# Editing a nanobody against Lysobacter TsaE

The surface this nanobody covers is built from loops, short stretches of helix and a little strand, and it mixes aromatic, aliphatic and charged side chains. It belongs to TsaE, a tRNA threonylcarbamoyladenosine biosynthesis protein from an unclassified Lysobacter.

Target sequence: MDKFLPNPEATDAFAESLARTQQSPALIWLKGDLGAGKSAFSRAYLRTLGVTGAIKSPTYTLVELYALPDGRQAAHLDLYRLAGPDDVEFLGLPDRASLHIALIEWPEQGAIALGAPDLQIELSMQGEGRDARLTAMNPAAQAWLLRAESALAAL

Starting nanobody: QVQLQESGGGLVQAGGSLRLSCTASGRTSGIIRMGWFRQAPGKDREFVAAIDWDGGRTDNAGSVKGRFTISRDNAKNTVYLQMNSLKPEDTAVYYCAALRNLPGPPPGIRRYWGQGTQVTVSS

Structure prediction before any mutation:
């Protein structure tokens, strides 16, 4: 699925539509160069899930964890500073039973060591907007993308 | 550099317990996570358990969940692996590992290893 996001507000709205229509625990791989909007997407996603305090960049901390209102967790990861999949394996994820979502920036550094993704989202700059390429990695993720697109169209 | 020194390995009967220790020394500022890997003869090294240096997050491999507990004493720069209900399949060399965040441009995360300690579980 290819989408054009004409401005930052469109990126936020798409992140919101995905977050509101997520039905099961998931991993999202966020690809794109510096400044492509991965962190803005992640922040909008986390806010939609009910994170109310500071949302810190995981660039130097590698992992930021957020408690969700339903008692589950959200994880935001940035793997840019890691050397490869062995270090990513060692970094790990929180207990999968309590994890609602993991948002993983720079998955190219070896995010497969954390498990297969449900969605891959590649953001690239297109003028003042973004081109988004979304790949569902399983049938449930395909259905998720369709729900999110329907929800976005109602805005 | 960071030096990691393991202790506590040995021979134990199936169903028994051991406690491994790993002390970090040298330039330990910037350690963000410590843990344990193991390698059985003829097999690939595998993750066992890890703990964040701050915040207390722990992770265990599924094969040891409920049997192994990782903990830390930051004042001693030490992590512990309590291994209960040991099985012959747990026989391996156990390696302590640390991730250290270095200042500067990427890649800025460095991984360090201990020399390993042998654990042998007899039936």
């Amino acid at each position: 699925m290819d989408k054009f996001l004409p401005n930052p507000e469109a990126t936020d709205a798409f992140a919101e539509s995905l977050a509101r229509t997520q039905q099961s625990p998931a991993l999202i791989w966020l690809k794109g160069d510096l400044g492509a909007g991965k962190s803005a997407f992640s922040r909008a996603y986390l806010r939609t899930l009910g994170v109310t305090g500071a949302i810190k960049s995981p660039t130097y901390t590698l992992v930021e964890l957020y408690a969700l209102p339903d008692g589950r967790q959200a994880a935001h990861l940035d793997l840019y500073r890691l050397a490869g999949p062995d270090d990513v394996e060692f970094l790990g994820l929180p207990d999968r039973a309590s994890l609602h979502i993991a948002l993983i920036e720079w998955p190219e550094q070896g995010a497969i060591a954390l498990g297969a993704p449900d969605l891959q989202i590649e953001l690239s700059m297109q003028g003042e907007g973004r081109d988004a390429r979304l790949t569902a990695m399983n049938p449930a993720a395909q259905a998720w993308l369709l729900r999110a697109e329907s929800a976005l169209a109602a805005l | 550099q960071v030096q990691l020194q393991e202790s506590g390995g040995g021979l134990v009967q199936a169903g028994g317990s051991l406690r491994l220790s790993c002390t970090a020394s040298g330039r330990t500022s910037g350690i963000i996570r410590m843990g344990w890997f193991r390698q059985a003869p003829g097999k690939d090294r595998e993750f066992v358990a890890a703990i964040d240096w701050d915040g207390g997050r722990t992770d265990n491999a599924g094969s040891v969940k409920g049997r192994f507990t990782i903990s830390r004493d930051n004042a001693k720069n030490t992590v512990y692996l309590q291994m209960n209900s040991l099985k012959p399949e747990d026989t391996a060399v156990y390696y302590c590992a640390a991730l250290r965040n270095l200042p500067g441009p990427p890649p800025g995360i460095r991984r360090y290893w201990g020399q390993g300690t042998q654990v042998t579980v007899s039936s």

All structures and binding changes here are computed predictions, unconfirmed by measurement. Numbering runs sequentially along each chain and follows no antibody scheme. Each trial edits the template, meaning the best binder so far.

## Trial 1: N101Y, G108K and I109T

In CDR3, N101 hydrogen-bonds to target Y60 and R81. G108 and I109 pair with the target's R81 backbone, and I109 also rests against L62, R81 and L82. As a result of these edits, predicted affinity increases, and the variant becomes the template.

Y101 now lies against target Y60 and R81, while K108 bonds to target Q109 and the Y80 backbone. T109 keeps the backbone pairing and adds hydrogen bonds to target D87 and the A83 backbone. This trial alone cannot divide the credit.

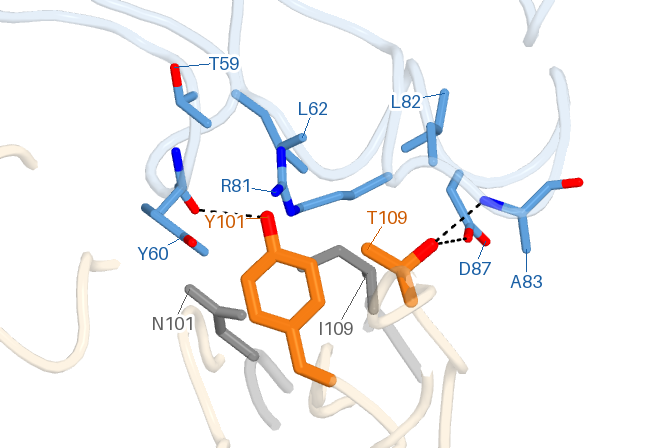
I109T and N101Y near target Y60, R81 and D87, with old side chains gray, new ones orange and target residues blue. In every panel, a dashed line is a polar contact in that particular model; the text follows the consensus of the predictions, so the two can differ.

## Trial 2: R33Y

R33, in CDR1, bonds to the target's F90 backbone and leans on L91. In the presence of R33Y, modelled binding appears unaffected, so the template stays.

Tyrosine keeps the L91 contact and bonds to the target's T61 backbone instead, plausibly an even trade.

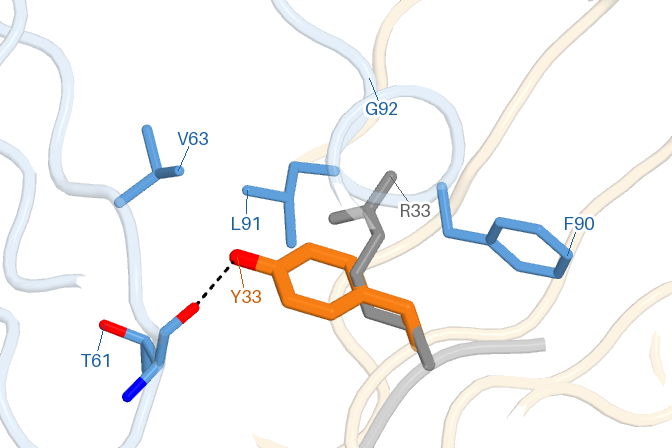
R33Y near target T61, F90 and L91.

## Trial 3: L99I

L99, in CDR3, sits against target D87 and F90. If L99I goes ahead, the template is expected to remain the better binder.

Isoleucine touches the same residues, so the contacts do not explain the loss. Branching nearer the backbone may fit less well.

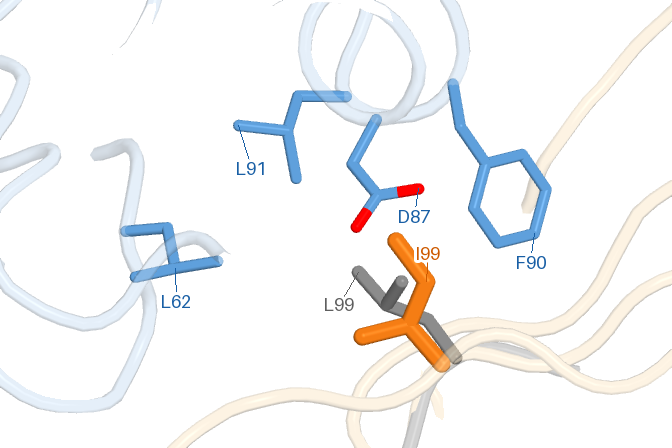
L99I near target D87 and F90.

## Trial 4: R57K, T109I and R111A

R57, in CDR2, touches target L65 and bonds to the L91 and G92 backbone. T109 bonds to target R81, A83 and D87, and R111 in CDR3 forms salt bridges with target D86, D87 and E89. These edits make for a far worse predicted binder and are dropped.

No reliable complex emerges. Removing so many polar groups is a plausible cause, but no edit is isolated.

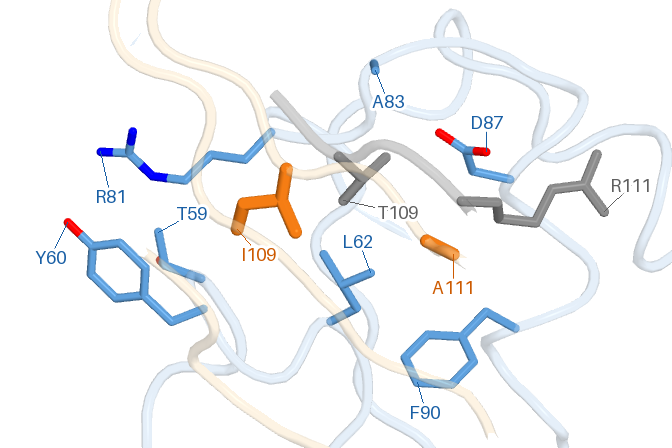
T109I and R111A near target A83, D87 and F90.

## Trial 5: R33V

Valine replaces the arginine that contacts target F90 and L91. The calculations indicate that R33V strongly disfavors complex formation, so R33 stays.

The binder cannot be placed with confidence. Arginine and tyrosine both reach the target backbone with a polar tip, which short, nonpolar valine presumably cannot imitate.

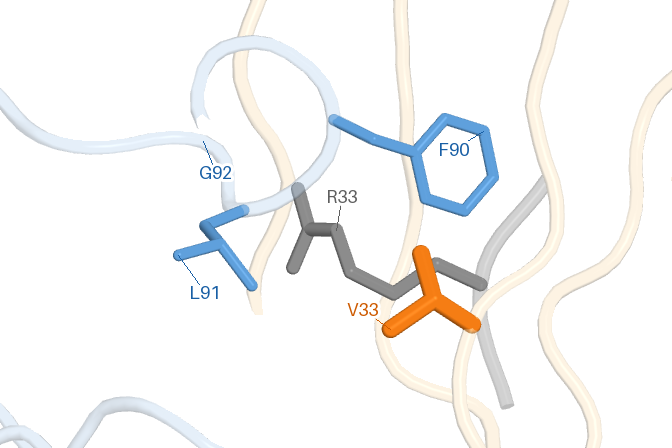
R33V near target F90, L91 and G92.

## Trial 6: G56D, Y101N and K108G

G56, in CDR2, has no lasting contact. Y101 meets target Y60 and R81, and K108 meets target Y80, R81 and Q109. These edits probably leave the modelled binding about as tight, and the template is kept.

D56 stays unengaged, N101 regains its original hydrogen bonds, and G108 only grazes target R81. Of the first trial's edits only I109T remains, which suggests that it matters, although G56D clouds the comparison.

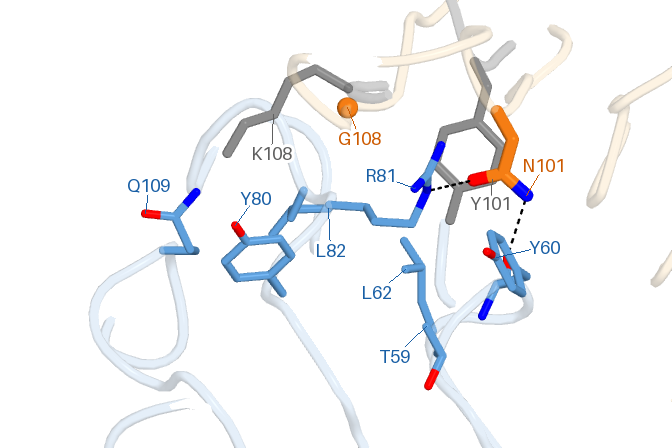
Y101N and K108G near target Y60, Y80, R81 and Q109.

## Trial 7: I32D, R57K and T109I

I32, in CDR1, brushes target Y60 and L62, while R57 and T109 bond to the target backbone. As a result of these edits, predicted affinity falls sharply, and the template stands.

There is no trustworthy structure to inspect. R57K and T109I also appear in trial 4, which casts suspicion on them without clearing I32D.

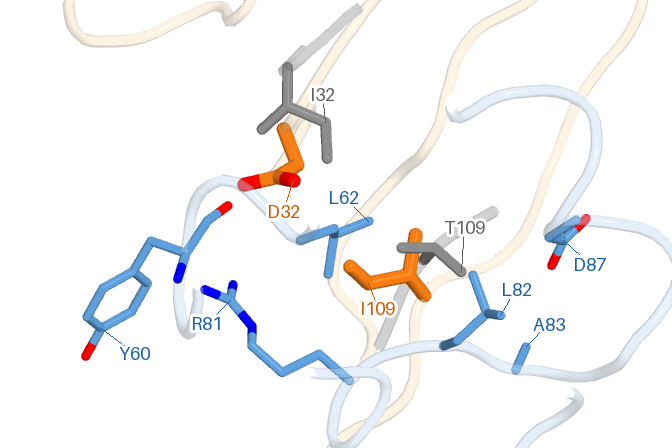
T109I and I32D near target Y60, L62 and D87.

## Trial 8: M34A, G35V and Y101N

M34 and G35, in CDR1, scarcely reach target F90, and Y101 lies against target Y60 and R81. With these edits present, modelled binding appears enhanced, giving a new template.

V35 now presses on target F90, A34 has no stable contact, and N101 holds target Y60. Framework R45 also gains a salt bridge to target E89. Valine may fill space that glycine leaves beside the aromatic ring, though it is not tested alone.

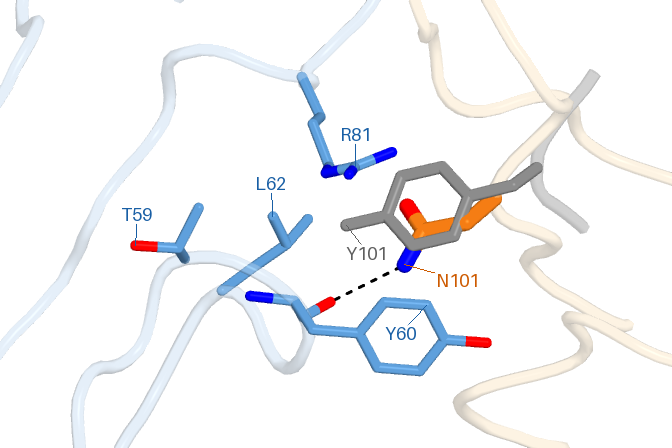
Y101N near target Y60 and R81.

## Trial 9: R57L

R57 still lies along target L65 and bonds to the L91 and G92 backbone. If leucine takes its place, the template is predicted to be much the better binder.

L57 keeps only the L65 contact. Nonpolar packing apparently cannot replace the hydrogen bonds from arginine's guanidinium group.

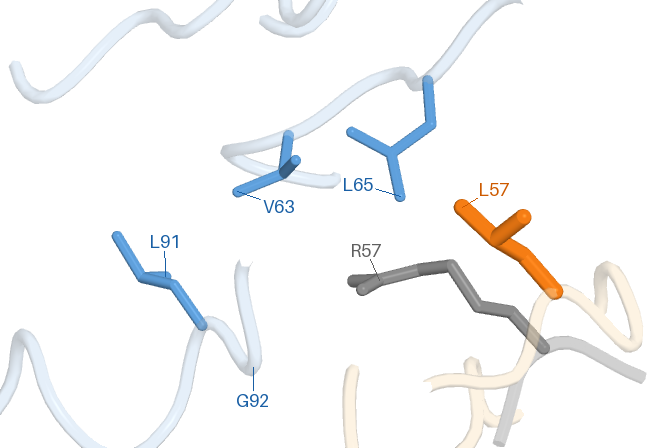
R57L near target L65, L91 and G92.

## Trial 10: R57K

Lysine now replaces the same arginine beside target L65, L91 and G92. Against the target, R57K makes for a worse predicted binder, so R57 stays.

K57 merely skims target E64. Positive charge alone seems insufficient, and arginine's reach and broad hydrogen-bonding head probably matter.

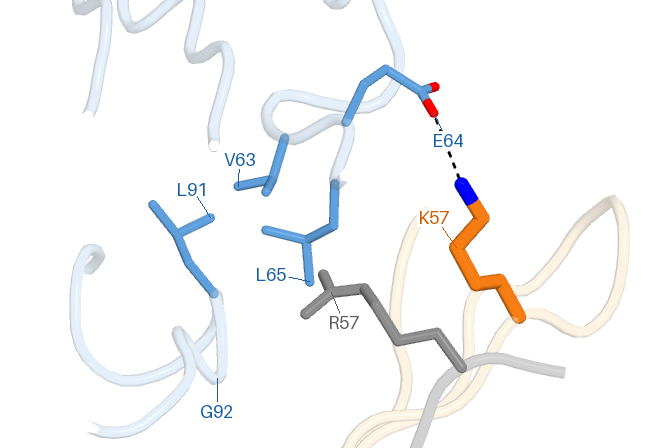
R57K near target E64, L65, L91 and G92.

## Trial 11: I32L, G56D and T109I

I32 touches target Y60 and L62, G56 has no steady partner, and T109 bonds to target R81, A83 and D87. The calculations indicate that these edits disfavor complex formation, and none is kept.

L32 retains only target L62, and D56 remains unengaged. I109 preserves the backbone pairing but loses the bonds to target A83 and D87, a plausible cost of removing the hydroxyl.

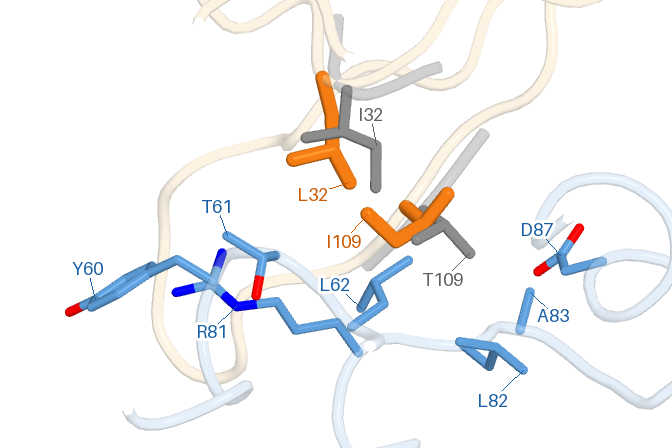
T109I and I32L near target L62, A83 and D87.

## Trial 12: L99M

Methionine replaces the leucine against target D87 and F90. L99M probably leaves the binder holding less tightly in the model, so L99 stays.

Again the contacts are unchanged and offer no explanation. Together with L99I, this suggests a preference for leucine's particular shape.

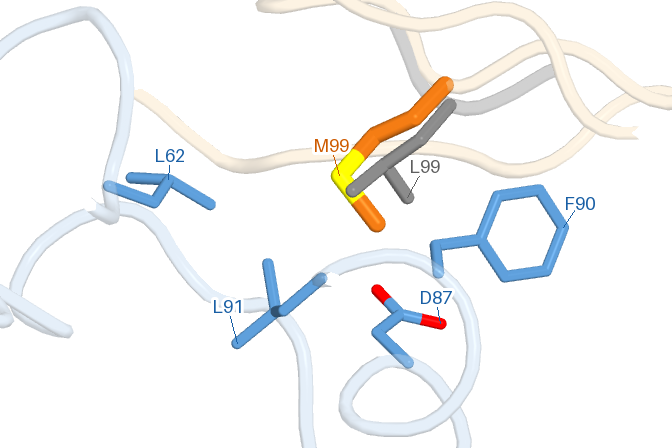
L99M near target D87 and F90.

## Trial 13: R57Y, D59P and K108R

R57 bonds to target L91 and G92, its CDR2 neighbor D59 touches target G92, and K108 sits loosely by the target's R81 loop. As a result of these edits, predicted affinity decreases, and the template is unchanged.

Y57 and P59 both meet target L65, while R108 hardly engages. Position 57 again loses its backbone bonds, one likely contributor.

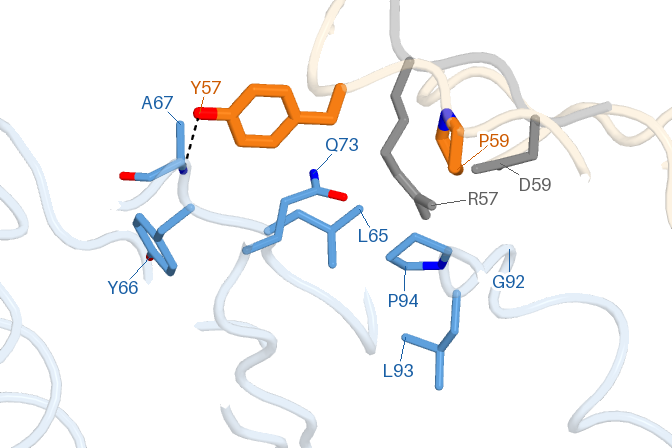
R57Y and D59P near target L65 and G92.

## Trial 14: N101Y

N101 touches target Y60 and bonds to its backbone. In the presence of N101Y, modelled binding appears enhanced, and this becomes the template.

Y101 keeps those contacts and adds packing on target R81, while binder P106 and K108 re-engage target Y80. The broad ring probably supplies useful surface, a benefit that other edits may mask in trials 6 and 8. This result also points to M34A and G35V, jointly, as the source of the gain in trial 8.

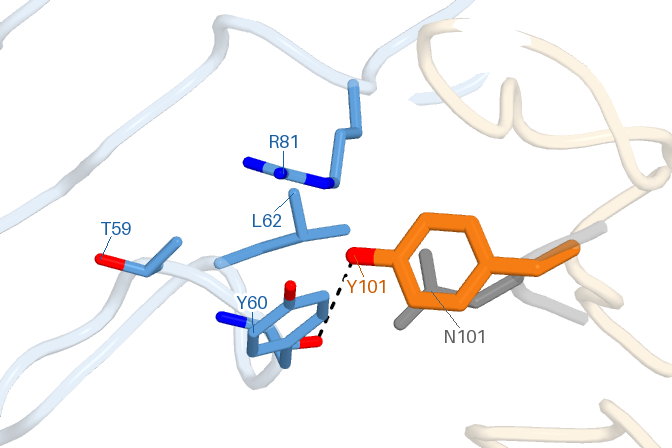
N101Y near target Y60 and R81.

## Trial 15: A98K, Y101F and T109F

In CDR3, A98 grazes target F90, Y101 meets target Y60 and R81, and T109 bonds to target R81, A83 and D87. These edits make for a far worse predicted binder and are set aside.

No dependable binding arrangement is found. Crowding at 98 or 109, or the missing hydroxyls, could be responsible.

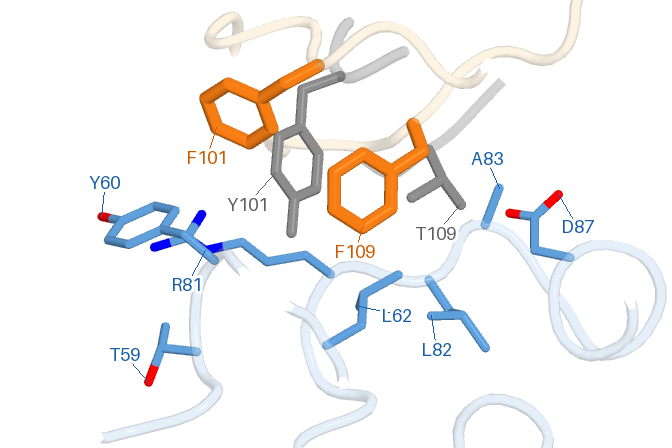
T109F and Y101F near target Y60, R81 and D87.

## Trial 16: Y101G, P106E and T109I

P106, in CDR3, rests on target Y80, while Y101 and T109 flank target R81. The calculations indicate that these edits strongly disfavor complex formation, so the template holds.

G101 barely reaches the target, E106 finds no steady partner, and I109 lacks threonine's bonds to target A83 and D87. The loop probably loosens at several points at once.

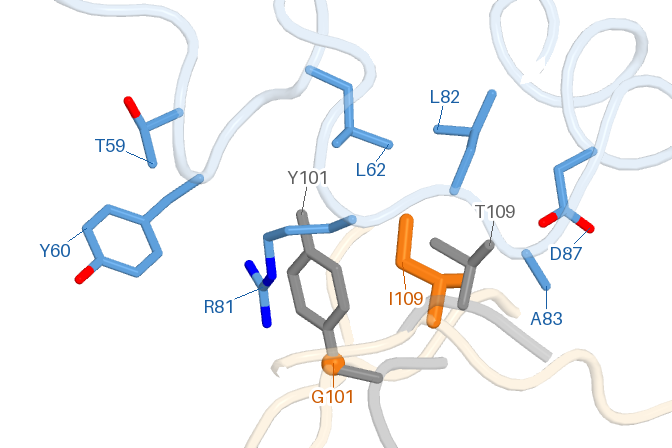
T109I and Y101G near target Y60, R81 and A83.

## Trial 17: L99F, Y101F and R111M

L99 and R111 both lie against target D87 and F90, with R111 forming a salt bridge to D87, and Y101 meets target Y60 and R81. These edits are expected to leave the binder holding far less tightly, and are discarded.

The modelled placement is too uncertain to read. Extra bulk at 99 and lost charge at 111 are plausible causes, but the edits cannot be separated.

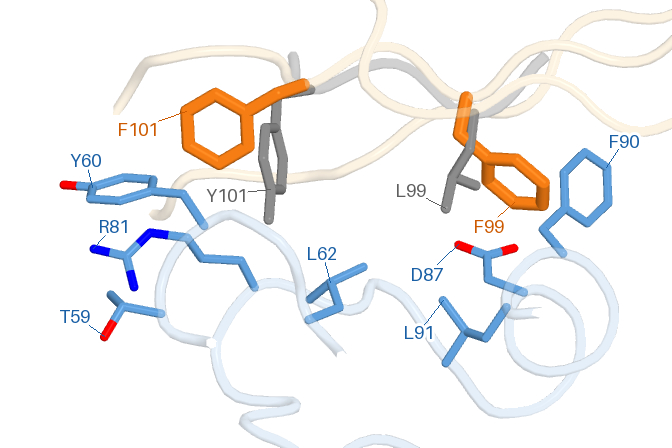
Y101F and L99F, laid onto the template's pose, near target Y60, D87 and F90.

## The resulting design

The best design comes from trial 14 and carries M34A, G35V, N101Y, G108K and I109T. It is predicted to bind far better than the starting nanobody, with a confidently modelled interface.

Final sequence: QVQLQESGGGLVQAGGSLRLSCTASGRTSGIIRAVWFRQAPGKDREFVAAIDWDGGRTDNAGSVKGRFTISRDNAKNTVYLQMNSLKPEDTAVYYCAALRYLPGPPPKTRRYWGQGTQVTVSS

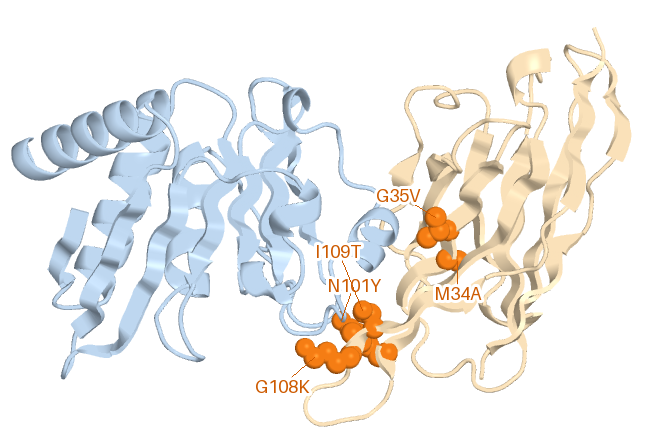
The whole final complex, with the target pale blue, the binder pale orange and side chains that differ from the start as orange spheres.

## What this target wants from a binder

The predictions favor a close nonpolar fit around target F90, supplied by binder V35, F37, A97, L99 and W113. At 99, leucine is preferred even to isoleucine or methionine.

Around that patch, they favor side chains that hydrogen-bond to the target's backbone: arginine at binder position 57, arginine or tyrosine at 33, and probably threonine at 109. Tyrosine at 101 adds packing against target Y60 and R81. Binder R111 complements the target's acidic D86 and D87, although it is never edited alone.

The predictions argue against valine at 33 and against lysine or leucine at 57. Nonpolar replacements for T109 or R111 also look unfavorable, on the weaker evidence of combined edits.